# Reading a nanobody interface on a zinc ribbon protein

The starting design is a nanobody that rests its CDR loops against helices and a loop of its target, a C4-type zinc ribbon domain-containing protein from a candidate division WOR-3 bacterium.

Target: MNPTLELLRALEEFDMIIRDLQRPDYKKLGFAMGKNVVLFLKSVEEEREKIRKKIDKNLLAEYDRIKKRYGERVVVQVVKDFCGGCYVKLPSGIAARCQNEILTCPHCGRFLYRIK

Starting nanobody: DVQLVESGGGLVQPGGSLRLSCAASGRTFSYRAMGWFRQAPGKEREFVVAIALGVIAGDAVSLEGRFTISRDNAKNTVYLQINSLRPEDTAVYYCASPRRLLTLFPNIPEDYAYWGQGTLVTVSS

This is the structural model for those sequences.
């Protein structure tokens, strides 16, 4: 997988954890960190900023725009040539290239990845 | 996607110590939550301790502080130091990691997708 795409996927996972920890009902999730949750959130936020600094600013701006629009599922898997976010069939040129290149869905703008 | 290989198990006398190692594959090891579980004969798999981004999850009172987790990101390796070993610590010890990089439920084995084959620790008098 492209190294920058791995960073974008990691960034989304960090964003998801931060969002989940801010939910009023996080105790319903069986949270096991106990008193360490404050330290964990701080560490997640710090590492999130480090990850963002490693990503090209134009790609990061595009990530932030898509996240603002959809909230989640910014970086999605290609499944049988379909976008895993909006489920529209991808042009064959995009579906074939997204294993090696950083590409976005032409319909929804989400970043695409393929697991081999 | 992530391969885990434990080592360091063996036969130890009560009161002794062991350090278990878990070598992990992957480029994002430093972000990845890592946990240790154990399974004694005839018992269910039991959570021991986990680490994520330098934060440790585990009940030190229930384990009496005898288990210490650490990681070396340069070597893609997580360690479990077991001190003051007792016969009831006899078990197969497993290193594990969630499908995602992080988990809010480090004590729940069902949240873990990647498992090593285990390393046997035997504590006998």
């Amino acid at each position: 997988m492209n190294p920058t795409l791995e960073l974008l996927r990691a960034l989304e996972e960090f964003d998801m954890i931060i969002r989940d920890l801010q939910r009023p009902d996080y105790k319903k999730l069986g949270f096991a960190m106990g008193k360490n949750v404050v330290l964990f959130l701080k560490s997640v936020e710090e590492e999130r900023e480090k990850i963002r600094k490693k990503i090209d600013k134009n790609l990061l701006a595009e990530y932030d725009r898509i996240k603002k629009r959809y909230g989640e599922r910014v970086v999605v898997q290609v499944v049988k040539d379909f976008c895993g976010g909006c489920y529209v069939k991808l042009p064959s040129g995009i579906a074939a290239r997204c294993q090696n290149e950083i590409l976005t869905c032409p319909h929804c703008g989400r970043f695409l990845y393929r697991i081999k | 996607d992530v391969q885990l290989v434990e080592s360091g198990g063996g036969l130890v006398q009560p009161g002794g110590s062991l350090r278990l190692s878990c070598a992990a594959s992957g480029r994002t090891f430093s972000y990845r939550a890592m946990g240790w579980f154990r399974q004694a004969p005839g018992k269910e798999r039991e959570f021991v301790v986990a680490i994520a981004l330098g934060v440790i999850a585990g009940d030190a009172v229930s384990l009496e502080g005898r288990f210490t987790i650490s990681r070396d990101n340069a070597k893609n390796t997580v360690y479990l130091q077991i001190n003051s070993l007792r016969p009831e610590d006899t078990a197969v010890y497993y290193c594990a990691s969630p499908r995602r990089l992080l988990t809010l439920f480090p004590n729940i084995p069902e949240d873990y997708a990647y498992w090593g084959q285990g390393t046997l620790v035997t504590v006998s008098s």

Numbering is sequential along each chain, without an antibody scheme. Structures and binding changes alike are computed, not measured in a laboratory.

In CDR1, Arg27 forms a salt bridge with target Glu6, while Tyr31 touches target Phe14 and Ile51. CDR2 sets Leu53 and Val55 against the helix carrying target Phe40. CDR3 stretches from target Ala10 and Glu13, past Ile17, to the loop around Phe31. All mutations are in the nanobody, each made on the incumbent, the best design so far.

## Trial 1: p.Leu53Ile/p.Val55Tyr

What happens when CDR2 takes a leucine isomer and an aromatic ring?

Prediction: Affinity is lower. Ile53 keeps leucine's partners, but Tyr55 holds only target Phe40, giving up Asn36 and Leu39. Nanobody Ile56 also loses its backbone hydrogen bond to target Asn36, so the ring may displace the loop.

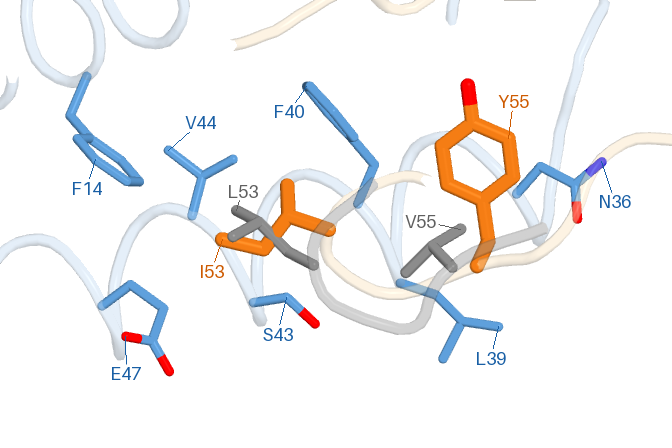
p.Leu53Ile/p.Val55Tyr near target Phe14, Phe40 and Glu47, with old side chains gray, new ones orange and target residues blue. Throughout, dashed lines are the polar contacts of just the one model drawn; the text counts only contacts that most of the models share.

## Trial 2: p.Leu104Arg/p.Phe105Asn/p.Asn107Gly

How does a more polar CDR3 fare?

Prediction: The result is a loss. Arg104 gains a salt bridge to target Asp20, but leaves Leu21 and Phe31 and approaches the like-charged Arg23. Asn105 and Gly107 only graze the target. The new ion pair apparently cannot replace the nonpolar packing.

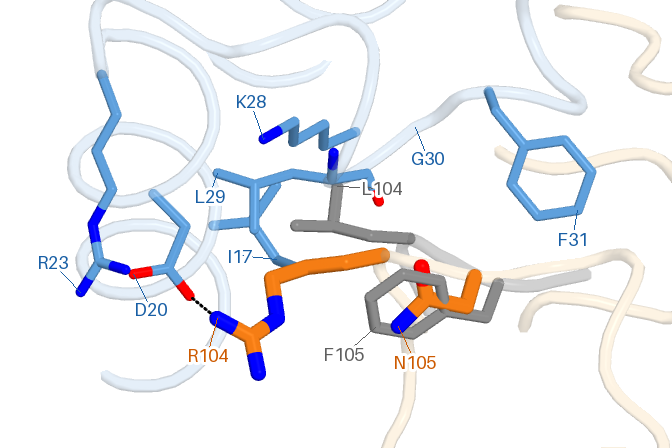
p.Leu104Arg/p.Phe105Asn near target Asp20, Arg23 and Leu29.

## Trial 3: p.Val55Ser/p.Leu104Tyr/p.Phe105Leu

Can the ring move from position 105 to 104 while position 55 turns polar?

Prediction: Affinity is much lower. The nanobody cannot be placed reliably, so contacts offer no explanation.

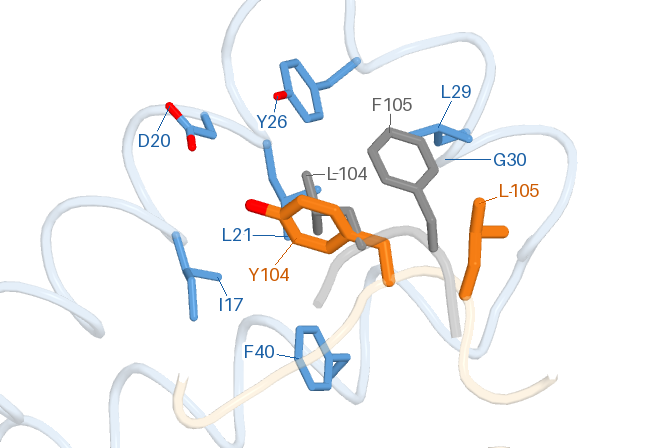
p.Leu104Tyr/p.Phe105Leu near target Ile17, Leu21 and Leu29.

## Trial 4: p.Tyr31Lys/p.Ala52Ser/p.Leu101Tyr

What follows from changing all three CDRs together?

Prediction: A large loss follows. Lys31 touches target Glu47 but abandons Phe14, Ile51 and tyrosine's hydrogen bond to Lys54. Ser52 stays marginal and Tyr101 keeps leucine's partners. A charged residue beside nonpolar Phe14 is a plausible culprit.

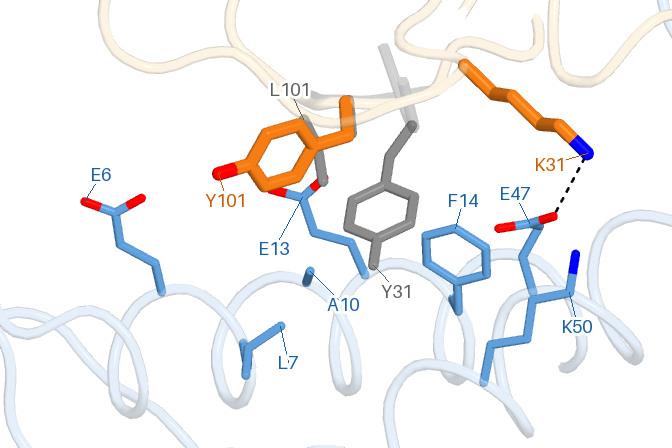
p.Tyr31Lys/p.Leu101Tyr near target Ala10, Phe14 and Glu47.

## Trial 5: p.Thr28Leu/p.Leu101Lys/p.Leu104Ile

What do two branched hydrocarbons and a lysine bring?

Prediction: Affinity is lower. Leu28 now packs against target Glu6 and Leu7, Lys101 trades packing on Glu13 for a salt bridge, and Ile104 retains leucine's partners. These contacts look favorable and leave the loss unexplained.

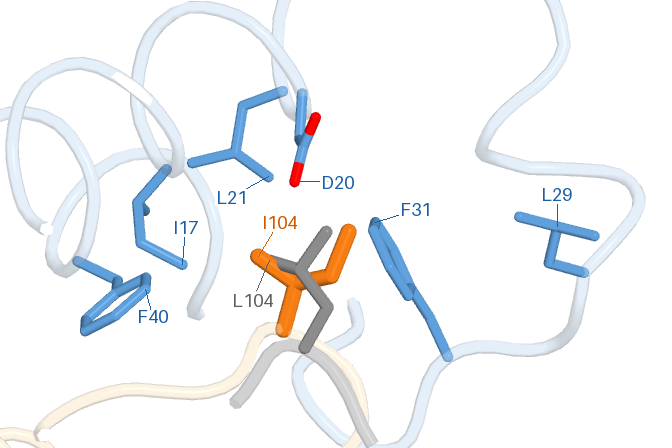
p.Leu104Ile near target Ile17, Leu21 and Phe31.

## Trial 6: p.Leu102Val/p.Asn107Phe

Suppose position 102 shrinks while 107 grows?

Prediction: This pair brings a loss. Val102 still meets target Ile17 and Phe40 but misses Phe14, suggesting that leucine's length matters. Phe107 finds no stable partner where asparagine touched target Ala32.

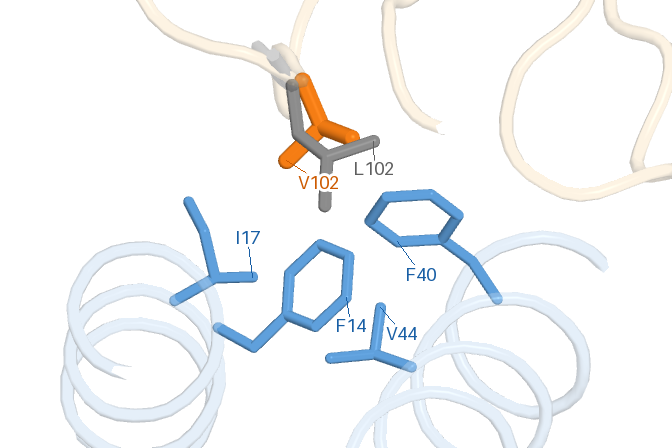
p.Leu102Val near target Phe14, Ile17 and Phe40.

## Trial 7: p.Leu101Ile/p.Leu104Glu

How does an acid at 104 fare alongside isoleucine at 101?

Prediction: Affinity is far lower. Ile101 preserves the old contacts. Glu104 leaves target Leu21 and Phe31, touches Tyr26 and sits near Asp20. Charge repulsion and lost hydrophobic packing probably both contribute.

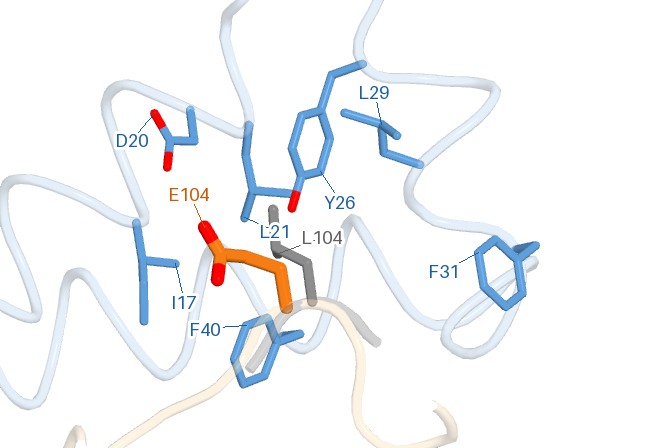
p.Leu104Glu near target Asp20, Leu21 and Tyr26.

## Trial 8: p.Arg27Tyr/p.Leu53His/p.Leu104Phe

What does a ring in each CDR do?

Prediction: The loss is large, and no dependable binding geometry emerges. Tyrosine cannot make the salt bridge to target Glu6, and the other rings may fit poorly, but the cause is unresolved.

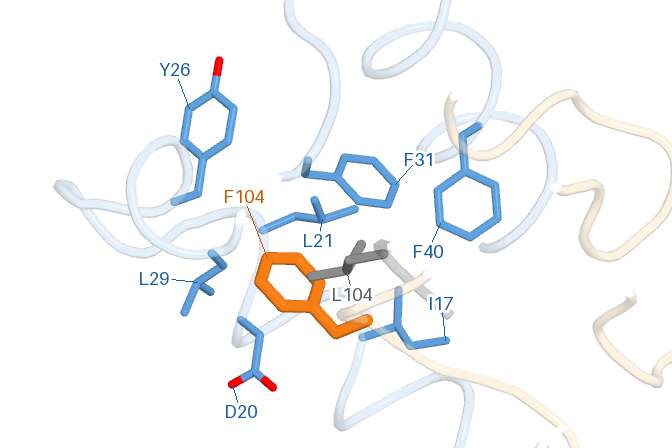
p.Leu104Phe near target Ile17, Leu21 and Phe31.

## Trial 9: p.Arg27Lys/p.Leu101Thr

Can lysine stand in for arginine, and threonine for leucine?

Prediction: Affinity is much lower. Lys27 touches target Glu6 without the salt bridge. Thr101 adds a hydrogen bond to target Glu13 but stops packing against it and Ala10. Retaining a charge evidently does not guarantee retaining an ion pair.

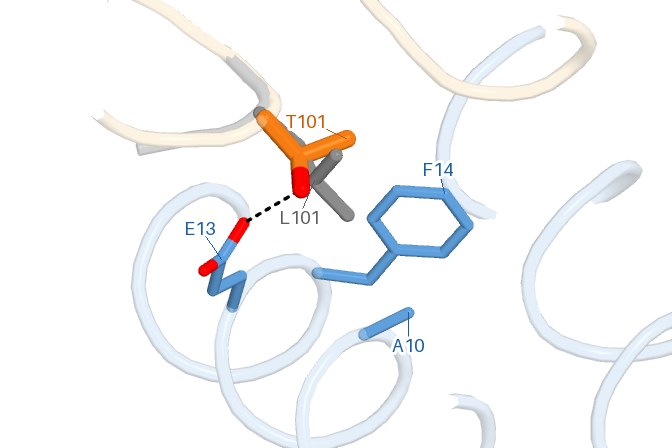
p.Leu101Thr near target Ala10, Glu13 and Phe14.

## Trial 10: p.Leu53Arg/p.Leu104Gln/p.Phe105Tyr

What if three nonpolar side chains acquire polar groups?

Prediction: A large loss results, with the nanobody's position uncertain. Both leucines faced hydrophobic target residues, where burying polar groups is probably costly.

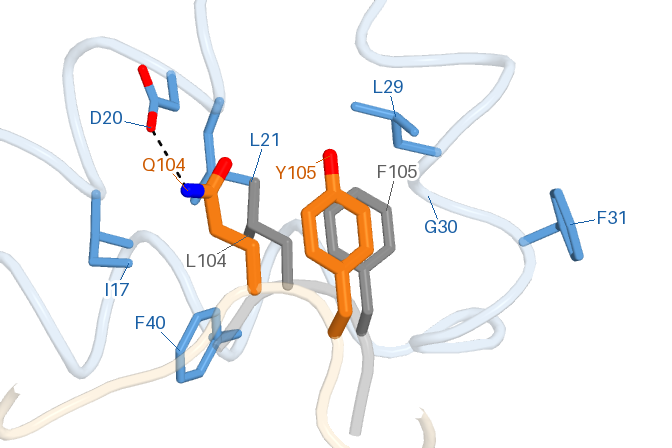
p.Leu104Gln/p.Phe105Tyr near target Ile17, Leu21 and Leu29.

## Trial 11: p.Tyr31Ile/p.Leu104Ile/p.Phe105Ala

What happens when two rings go and position 104 takes isoleucine?

Prediction: Affinity is essentially unchanged, and the starting design remains the incumbent. Ile31 keeps target Phe14, exchanging Ile51 and Lys54 for Glu47. Ile104 holds leucine's partners and adds Asp20, while Ala105 merely brushes the target loop. Neither ring appears essential.

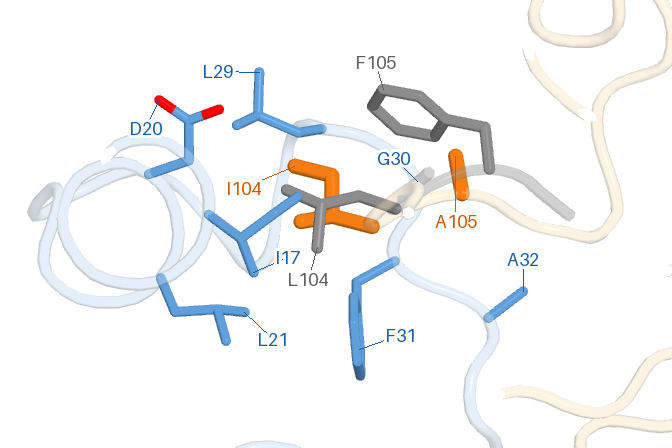
p.Leu104Ile/p.Phe105Ala near target Ile17, Leu29 and Phe31.

## Trial 12: p.Tyr31Leu/p.Phe105Arg

And if those rings become leucine and arginine?

Prediction: This is a gain, and the pair enters the incumbent. Leu31 packs against target Phe14 and Glu47, without tyrosine's hydrogen bond. Arg105 keeps target Leu29 but releases Gly30. Leucine may suit the surface around Phe14, though neither mutation is tested alone.

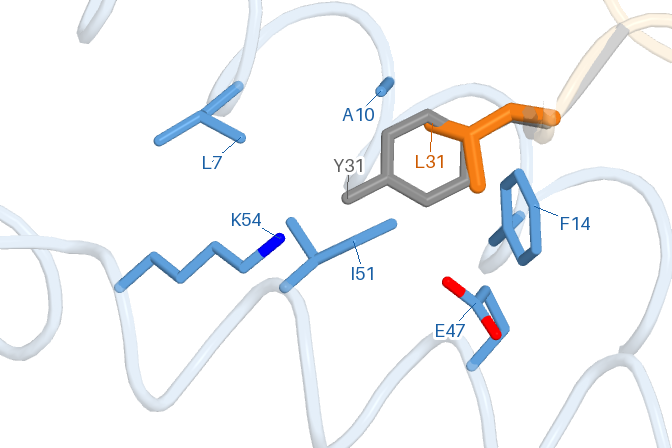
p.Tyr31Leu near target Phe14, Glu47 and Lys54.

## Trial 13: p.Ala52Pro/p.Leu102Ala

What comes of proline in CDR2 and alanine at 102?

Prediction: Affinity is far lower than the incumbent's, and the model settles on no trustworthy complex. Alanine probably leaves a gap against target Phe14, Ile17 and Phe40, although proline could also distort CDR2.

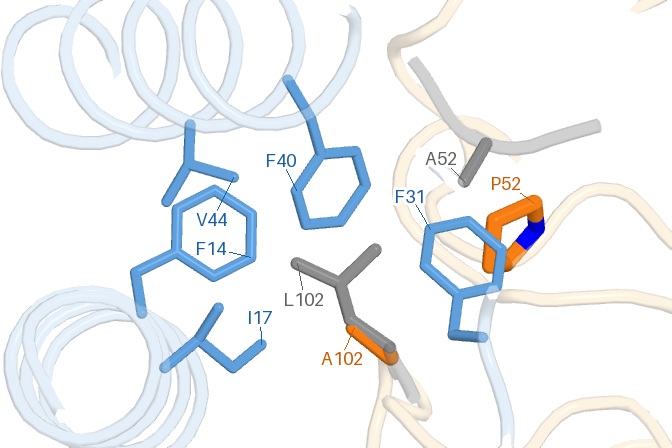
p.Leu102Ala/p.Ala52Pro near target Phe14, Ile17 and Phe40.

## Trial 14: p.Leu53Val/p.Ala57Ser/p.Asp111Ala

How do a shorter side chain, a new hydroxyl and one less acid combine?

Prediction: Affinity is higher, and all three mutations carry forward. Val53 keeps target Phe14, Ser43, Val44 and Glu47 and adds Phe40, which nanobody Leu102 releases. Ser57 only skims target Met33, and position 111 has no lasting contact before or after. Compact valine may seat better, but the credit cannot be divided.

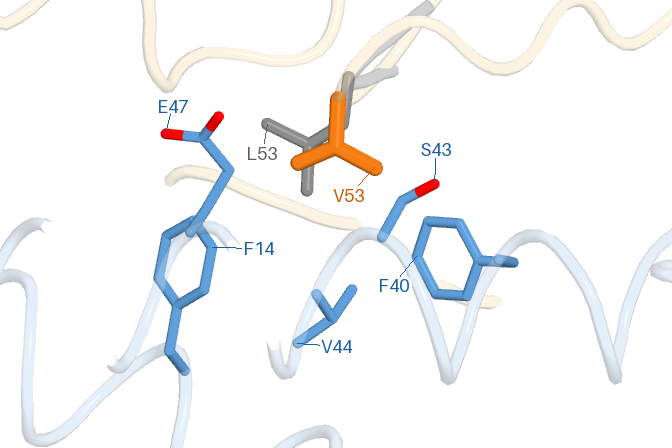
p.Leu53Val near target Phe14, Phe40 and Val44.

## Trial 15: p.Arg100Thr/p.Thr103Val

What do threonine at 100 and valine at 103 do to CDR3?

Prediction: They give a gain and join the incumbent. Thr100 touches target Glu13 as arginine did, and Val103 remains marginal. In CDR2, Val55 and Ser57 now pack against target Met33, and Ser57 hydrogen bonds to the backbone of Ala32, while contacts with Val44 and Leu39 lapse. The benefit may therefore be indirect.

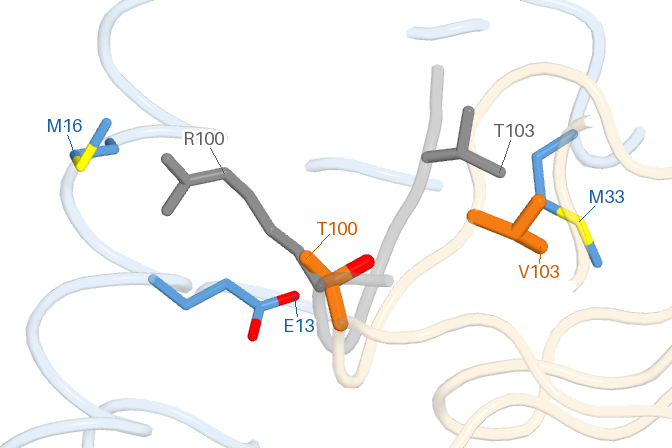
p.Arg100Thr/p.Thr103Val near target Glu13, Met16 and Met33.

## The resulting design

The best design combines the mutations of trials 12, 14 and 15. Its predicted affinity is far higher than the starting design's, and its interface is modelled with confidence.

Final nanobody: DVQLVESGGGLVQPGGSLRLSCAASGRTFSLRAMGWFRQAPGKEREFVVAIAVGVISGDAVSLEGRFTISRDNAKNTVYLQINSLRPEDTAVYYCASPRTLLVLRPNIPEAYAYWGQGTLVTVSS

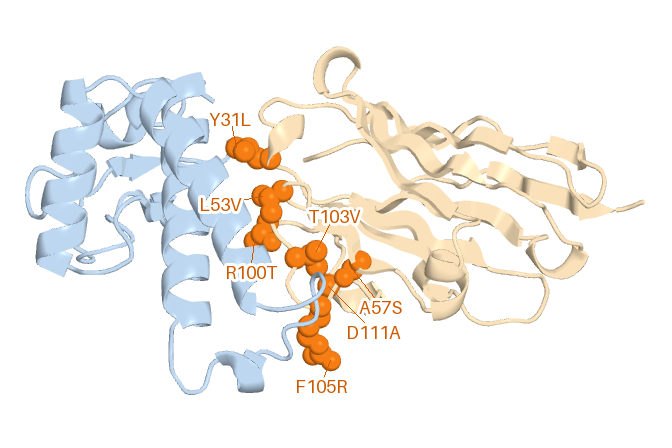
The final complex, with the target pale blue, the nanobody pale orange and side chains that differ from the start as orange spheres.

## What this target wants

The predictions favor a core of modest aliphatic side chains. Nanobody Leu31, Val53, Leu101 and Leu102 surround target Phe14, while Val55 covers Met33 and Phe40. Leu104 lies against target Ile17, Leu21, Leu29, Phe31 and Phe40, and isoleucine seems tolerable in its place.

Polar contacts secure this core. Nanobody Arg27 pairs with target Glu6, and the backbones of Leu101 and Leu102 hydrogen bond to Glu13. Ser57 and the Leu104 backbone bond to the target's main chain from Ala32 to Gly34. Position 105 seems permissive, and position 100 needs no positive charge.

Because mutations always came in groups, the cautions are inferences. The predictions favor keeping Arg27 and Leu101, and avoiding a shorter residue at 102, lysine at 31, and charged, polar or aromatic side chains at 53 and 104. Designs that trade hydrophobic packing for a new salt bridge or hydrogen bond tend to show a predicted loss.